The target was the UPF0102 protein B0I18_103170 from Bacteroidota: MSKHNELGKNGEILACQFLINKGHTIIATNYRSGHREIDIISLDGAILVFSEIKARSGYQFGFPEEAVHYRKQQHLKEAAMAYLEANDSEQPIRFDVIAILIKAGKAAEIVHFEDAFY

The starting binder was an antibody Fv: VH: EVQLVESGGGLVQPGGSLRLSCAASGFTFDDHTDNWVRQAPGKGLEWVGEIKSKANGYTTHYAESVKGRFTISRDDSKNSLYLQMNSLKTEDTAVYYCARKEVYIVEDGGPVSGPFPWGQGTTVTVSS VL: DIVMTQTPLSLSVTPGQPASISCKSSQSNLSSILSFFLNWVLQKPGQSPQRLIYEGSKRDSGVPDRFSGSGSGTDFTLKISRVEAEDVGVYYCMQSVWPLTFGQGTKLEIK

The site centered on a helical face of the target, where hydrophobic I13, L14, C16 and I20 lay among polar K9, N10, E12, Q17 and N21, beside a strand running from T25 to T29. The binder's CDR-L1 spanned helix and strand, and CDR-H3 reached from the helix to the region around target G105. CDR-L3 met target I20, and CDR-H2 met target N21.

Binder residues are labeled heavy or light and numbered sequentially along each chain, while unlabeled residues belong to the target. Each candidate was compared with the parent, the best design up to that point. Nothing here was measured; every structure and every effect on binding was predicted.

The light S32Y candidate was predicted to bind the target worse than the parent. In CDR-L1, the serine had hydrogen-bonded to target E12 and T29 and made a backbone hydrogen bond to K9. Tyrosine retained a hydroxyl but carried it on a long, rigid ring, probably too bulky for this polar spot. No reliable pose emerged, and the starting design remained the parent.

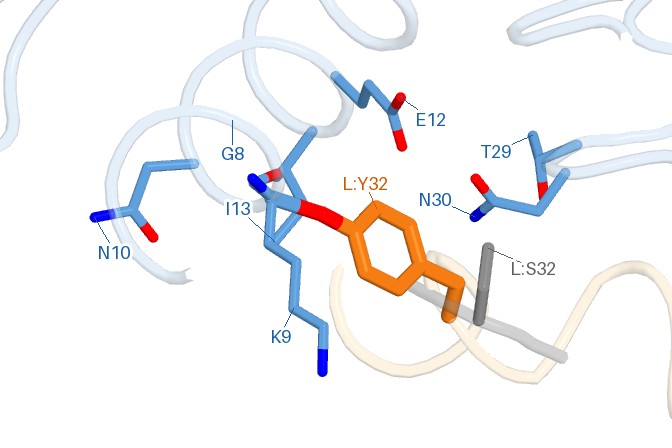
Light S32Y near target K9, E12 and T29, with the old side chain gray, the new one orange and target residues blue. Only one of the repeated predictions is pictured each time, with dashes for its possible hydrogen bonds; the text counts only contacts that most of the models share.

The candidate with heavy E107Y and light I33K, set against the parent, was a weaker binder in the prediction and was dropped. Heavy E107 had only grazed target A104 and G105, whereas light I33 had nestled against E12, I13 and C16. A charged lysine may have suited that partly hydrophobic patch poorly, despite the nearby glutamate. With paired changes and no dependable pose, neither could be blamed alone.

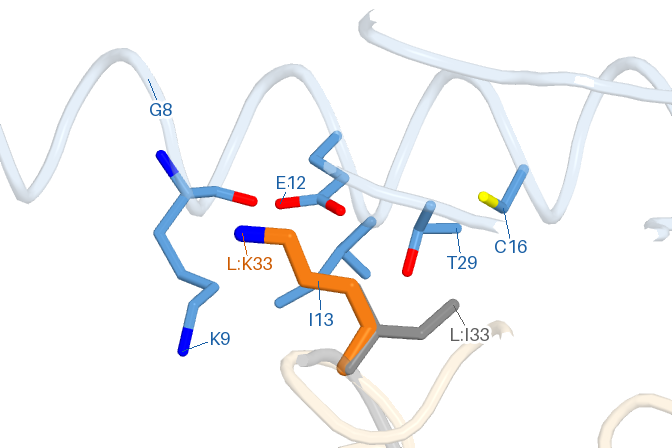
Light I33K, laid onto the parent's pose, beside target E12, I13 and C16.

Once heavy N56Y, heavy E107H and light I33N were introduced, the modeled interaction weakened, and the parent stood. Heavy N56 had rested against target N21, and heavy E107 had sat at the rim. The candidate could not be placed with confidence, but it again put a polar group where light I33 had supplied hydrocarbon packing, one plausible source of the loss.

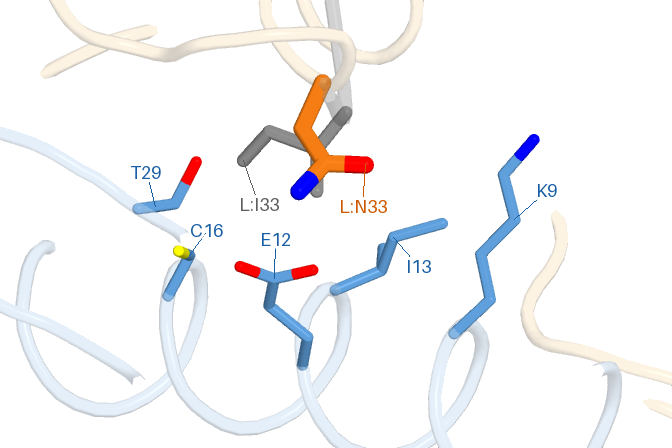
Light I33N among target K9, E12, I13, C16 and T29.

The candidate carrying heavy V106T and heavy D108Q was expected to bind less tightly than the parent and was set aside. In CDR-H3, heavy V106 had packed against target L14, A107 and A108 while its backbone paired with G105 and K106. Heavy D108 had hardly reached A104. Threonine resembles valine in shape but swaps a methyl for a hydroxyl, which may have been costly to bury, although no firm pose supported that reading.

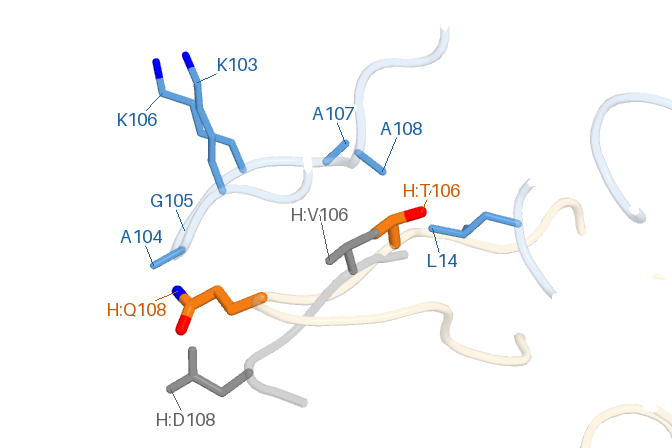
Heavy V106T and D108Q beside target L14 and the stretch from K103 to A108.

Heavy Y104P, heavy P111V and light W98Q together gave far tighter predicted binding than the parent. At heavy 104, proline gave up tyrosine's packing on target Q17 and only brushed L14 and A107. Heavy V111 kept contact with N10 and L14, lost I13, and gained a backbone hydrogen bond to N10, plausibly because valine has the amide hydrogen that proline lacks. Light Q98 lay against I20, as tryptophan had.

Elsewhere, heavy K52 gained contact with N21 and heavy V106 with K103, while heavy G109 lost its bond to N10 and light N29 let go of I27. These trades did not clearly explain so large a gain, and no single change could take the credit. All three passed into the new parent.

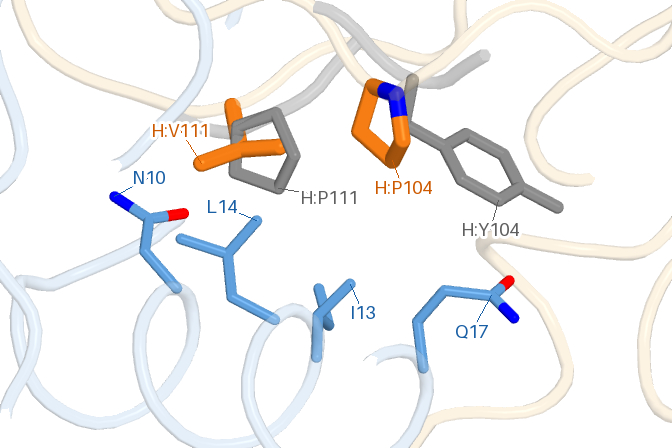
Heavy P111V and Y104P along target N10, I13, L14 and Q17.

Light N29D with light V97Y greatly weakened computed binding, and neither was kept. Light N29 had hydrogen-bonded to the backbone of target I26, and light V97 had skimmed I20. Aspartate lacks asparagine's donor group and could have been repelled by the strand's carbonyls, while tyrosine could have crowded the helix. Without a trustworthy pose, both remained inferences.

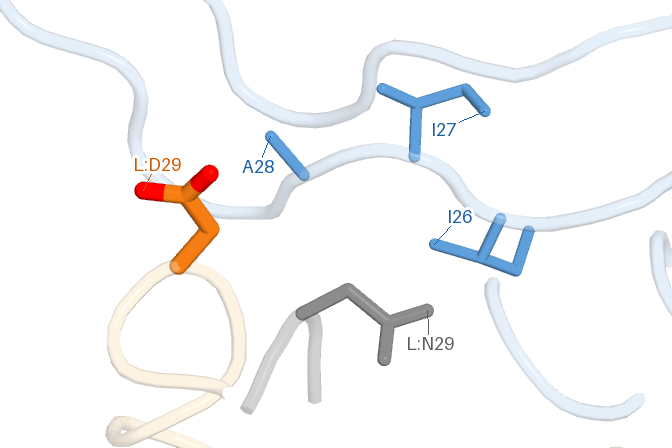
Light N29D next to target I26, I27 and A28.

The light S32D candidate was predicted to bind better and became the parent. Aspartate kept the backbone hydrogen bond to target K9 and exchanged serine's bonds to E12 and T29 for one to N30. Relative to the parent, light N29 gained packing on I27 and a backbone pairing with T29, while light F37 lost contact with Q17. The gains apparently outweighed placing a negative charge near E12. Together with the tyrosine result, this suggested a preference for small polar residues at light 32.

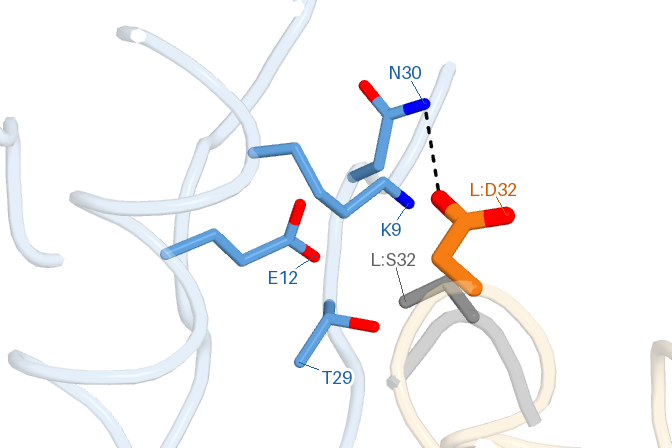
Light S32D with target K9, E12, T29 and N30.

Heavy V111W with light I33R, set against this parent, made a far weaker predicted binder, which had no convincing pose and was discarded. Heavy V111 had fitted against target N10 and L14, and light I33 against E12, I13 and C16. Both compact side chains gave way to larger ones, one of them charged, which the helical face probably could not accommodate together.

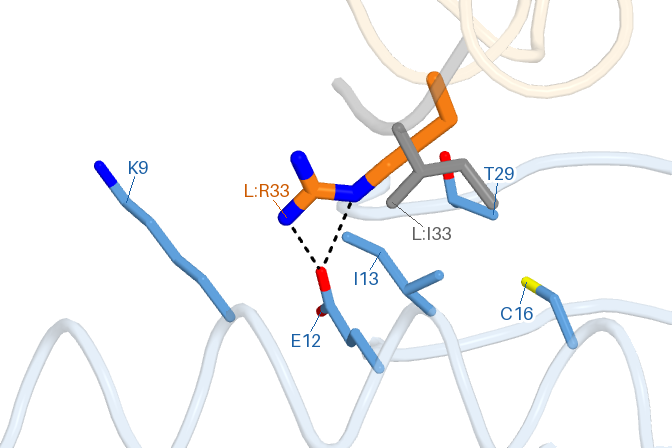
Light I33R facing target E12, I13 and C16.

Once heavy G110R and light V97L were introduced, the modeled interaction strengthened, and both were carried forward. Glycine had scarcely touched target N10, but arginine reached E6, packing against it and forming a salt bridge. In CDR-L3, the longer leucine turned a glancing contact with I20 into real packing. Either change could have helped.

The surroundings shifted too. Light L30 picked up target A28, light I33 picked up T29, and light Q98 hydrogen-bonded to the backbone of I26, while heavy V106 lost its contacts with K103, G105 and A108.

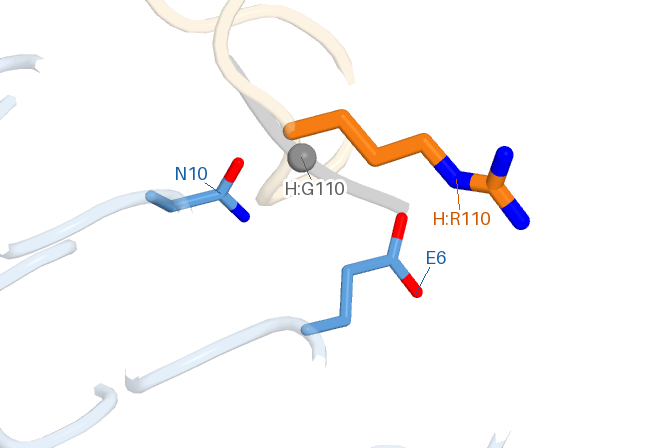
Heavy G110R beside target E6 and N10.

The candidate combining heavy R110H, light I33V and light F37N was expected to bind about as tightly as the parent, which stayed in place. Histidine still lay against target E6, with a hydrogen bond replacing the salt bridge. Valine held E12 and C16 but not T29, and asparagine abandoned phenylalanine's packing on I13 for a faint touch on Q17. New hydrogen bonds from heavy K52 to N21 and from light Q27 to the strand backbone may have offset these losses and others at heavy K52, light L30 and light D32.

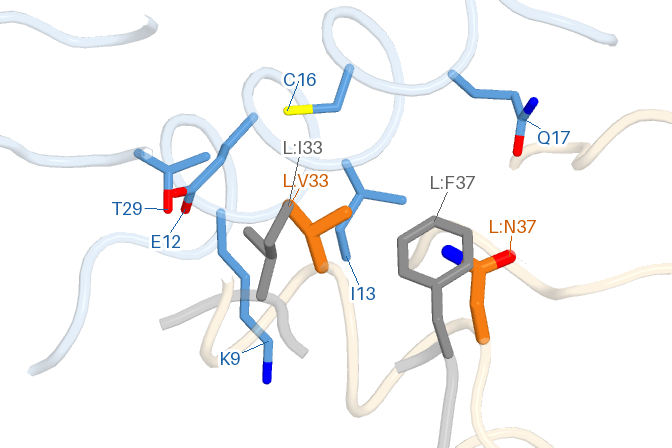
Light I33V and F37N along target E12, I13, C16, Q17 and T29.

Light F37L alone gave far looser predicted binding than the parent and was not retained. Phenylalanine had leaned on target I13, and the leucine candidate yielded no reliable pose. Losing the ring's broad surface may have mattered, yet asparagine had just been tolerated here alongside other changes. The need for the ring might therefore have depended on its neighbors; the contacts did not settle this.

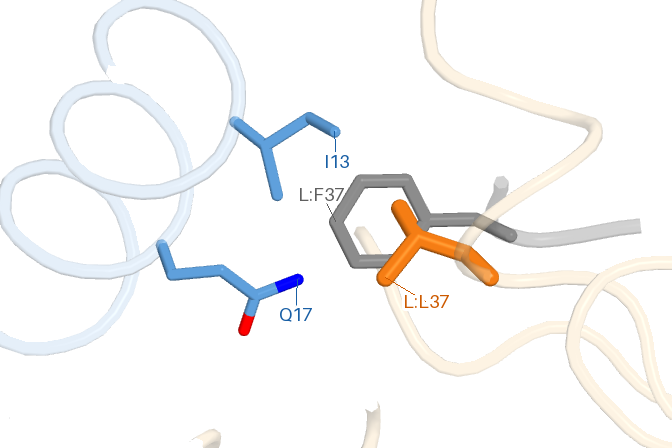
Light F37L near target I13 and Q17.

Heavy K101T with light Q98M weakened computed binding, leaving the parent unchanged. Lysine had hydrogen-bonded to target Q17, whereas the shorter threonine made no lasting contact. Methionine stayed on I20 but lost glutamine's packing on T25 and I26 and its bond to the I26 backbone. Heavy K52 also traded a bond to the I20 backbone for one to N21. Each change removed a hydrogen bond, so either could have contributed.

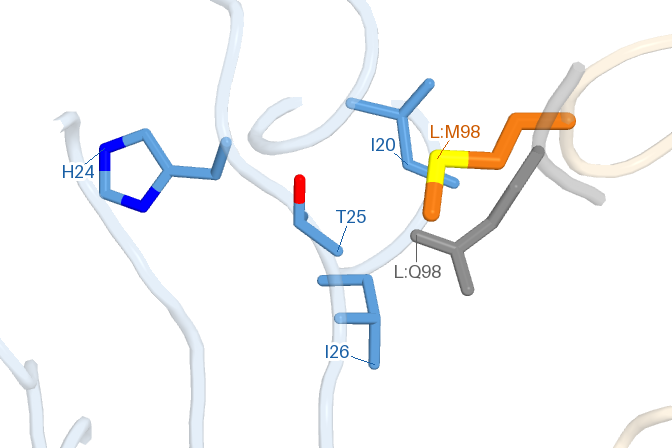
Light Q98M with target I20, H24, T25 and I26.

The candidate with heavy V103Q and light L30F was predicted to bind better and took over as parent. Heavy V103 had made no steady contact, and glutamine only just reached target N21. At light 30, packing moved from I26 and A28 to T29, and light I33 regained I13. The aromatic ring may have reseated CDR-L1 favorably, but its effect was not separated from the glutamine's.

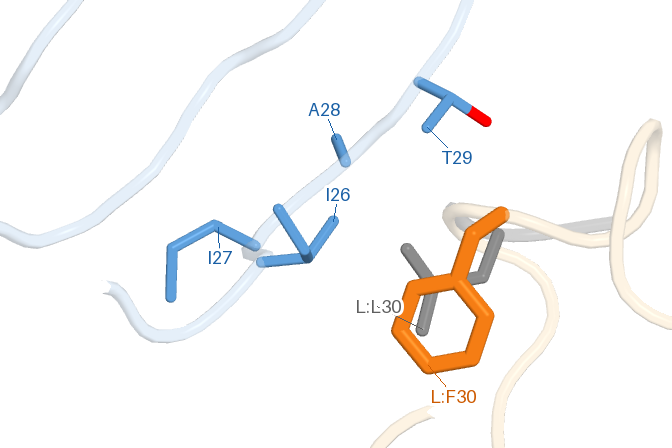
Light L30F along target I26, I27, A28 and T29.

Heavy K52W, light L97Y and light Q98E, set against the parent, made a far weaker binder in the prediction and were rejected. Heavy K52 had rested on target N21 and light L97 on I20, and large rings may have overfilled those spaces. Light Q98 had hydrogen-bonded to the I26 backbone, probably as a donor, a role charged glutamate cannot fill. The pose was too uncertain to distinguish these explanations.

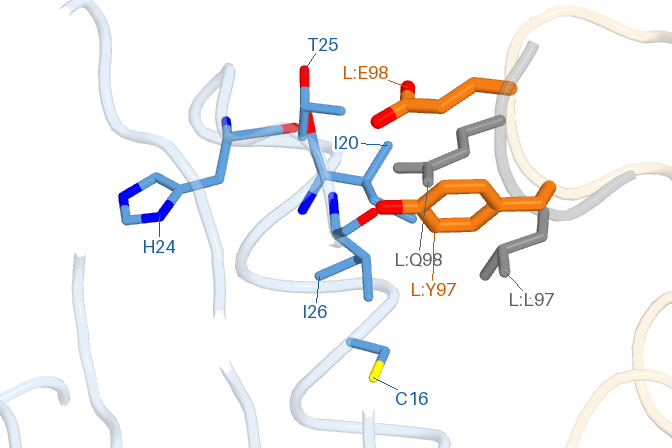
Light Q98E and L97Y, laid onto the parent's pose, near target I20, T25 and I26.

Once heavy V106E, heavy V111Y and light Q98M were introduced, the modeled interaction weakened sharply, and the parent was kept. Heavy V106 had by then settled against target I102, an unlikely partner for a charge. Tyrosine added bulk where heavy V111 had met N10 and L14, and methionine removed the amide that had bonded to I26. Any of these could have hurt, and no dependable pose was available to tell them apart.

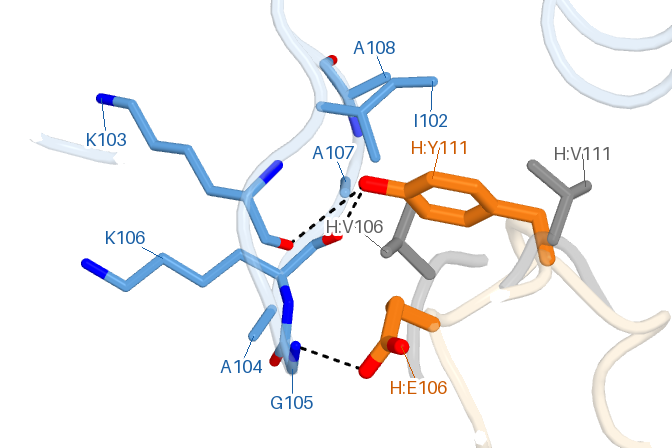
Heavy V111Y and V106E with the target stretch from I102 to A108.

The best design overall was the parent established by heavy V103Q and light L30F: VH: EVQLVESGGGLVQPGGSLRLSCAASGFTFDDHTDNWVRQAPGKGLEWVGEIKSKANGYTTHYAESVKGRFTISRDDSKNSLYLQMNSLKTEDTAVYYCARKEQPIVEDGRVVSGPFPWGQGTTVTVSS VL: DIVMTQTPLSLSVTPGQPASISCKSSQSNFSDILSFFLNWVLQKPGQSPQRLIYEGSKRDSGVPDRFSGSGSGTDFTLKISRVEAEDVGVYYCMQSLQPLTFGQGTKLEIK

It carried heavy V103Q, Y104P, G110R and P111V, with light L30F, S32D, V97L and W98Q. It was predicted to bind far better than the start, through a confidently modeled interface. Some contacts had shifted along the way: heavy P104 now packed on target Q17, light D32 hydrogen-bonded to T29, and heavy R110 lay against E6 without the earlier salt bridge.

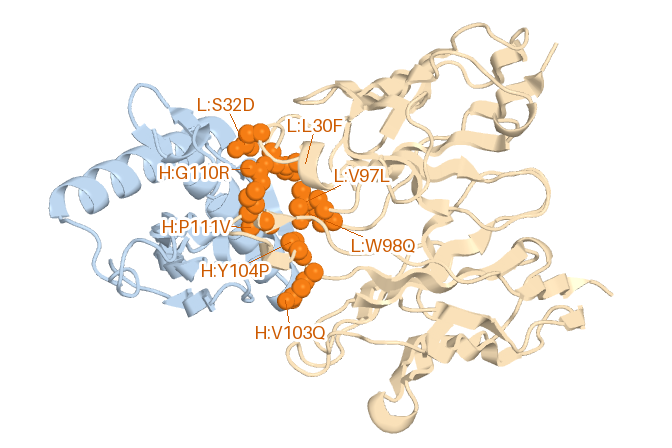
The whole final complex, with the target pale blue, the binder pale orange and side chains that differ from the start as orange spheres.

Along the target's helix, the predictions favored hydrophobic side chains of fitting size: a branched aliphatic at light 33 against I13 and C16, phenylalanines at light 36 and 37 over I13, leucine at light 97 on I20, and valine at heavy 111 on N10 and L14. Another valine, at heavy 106, covered I102. Around this core they favored long basic residues at heavy 110, 101 and 52, reaching E6, Q17 and N21, with heavy P104 also on Q17. Along the strand, the preferred set was amides at light 29 and 98, phenylalanine at light 30 and a small polar residue at light 32.

The clearest things to avoid, each tested alone, were tyrosine at light 32 and leucine at light 37. Less certainly, because the changes came in groups, the predictions disfavored polar or charged residues at light 33 and heavy 106, large aromatics at heavy 111 and light 97, and removal of the amides facing the target's strand.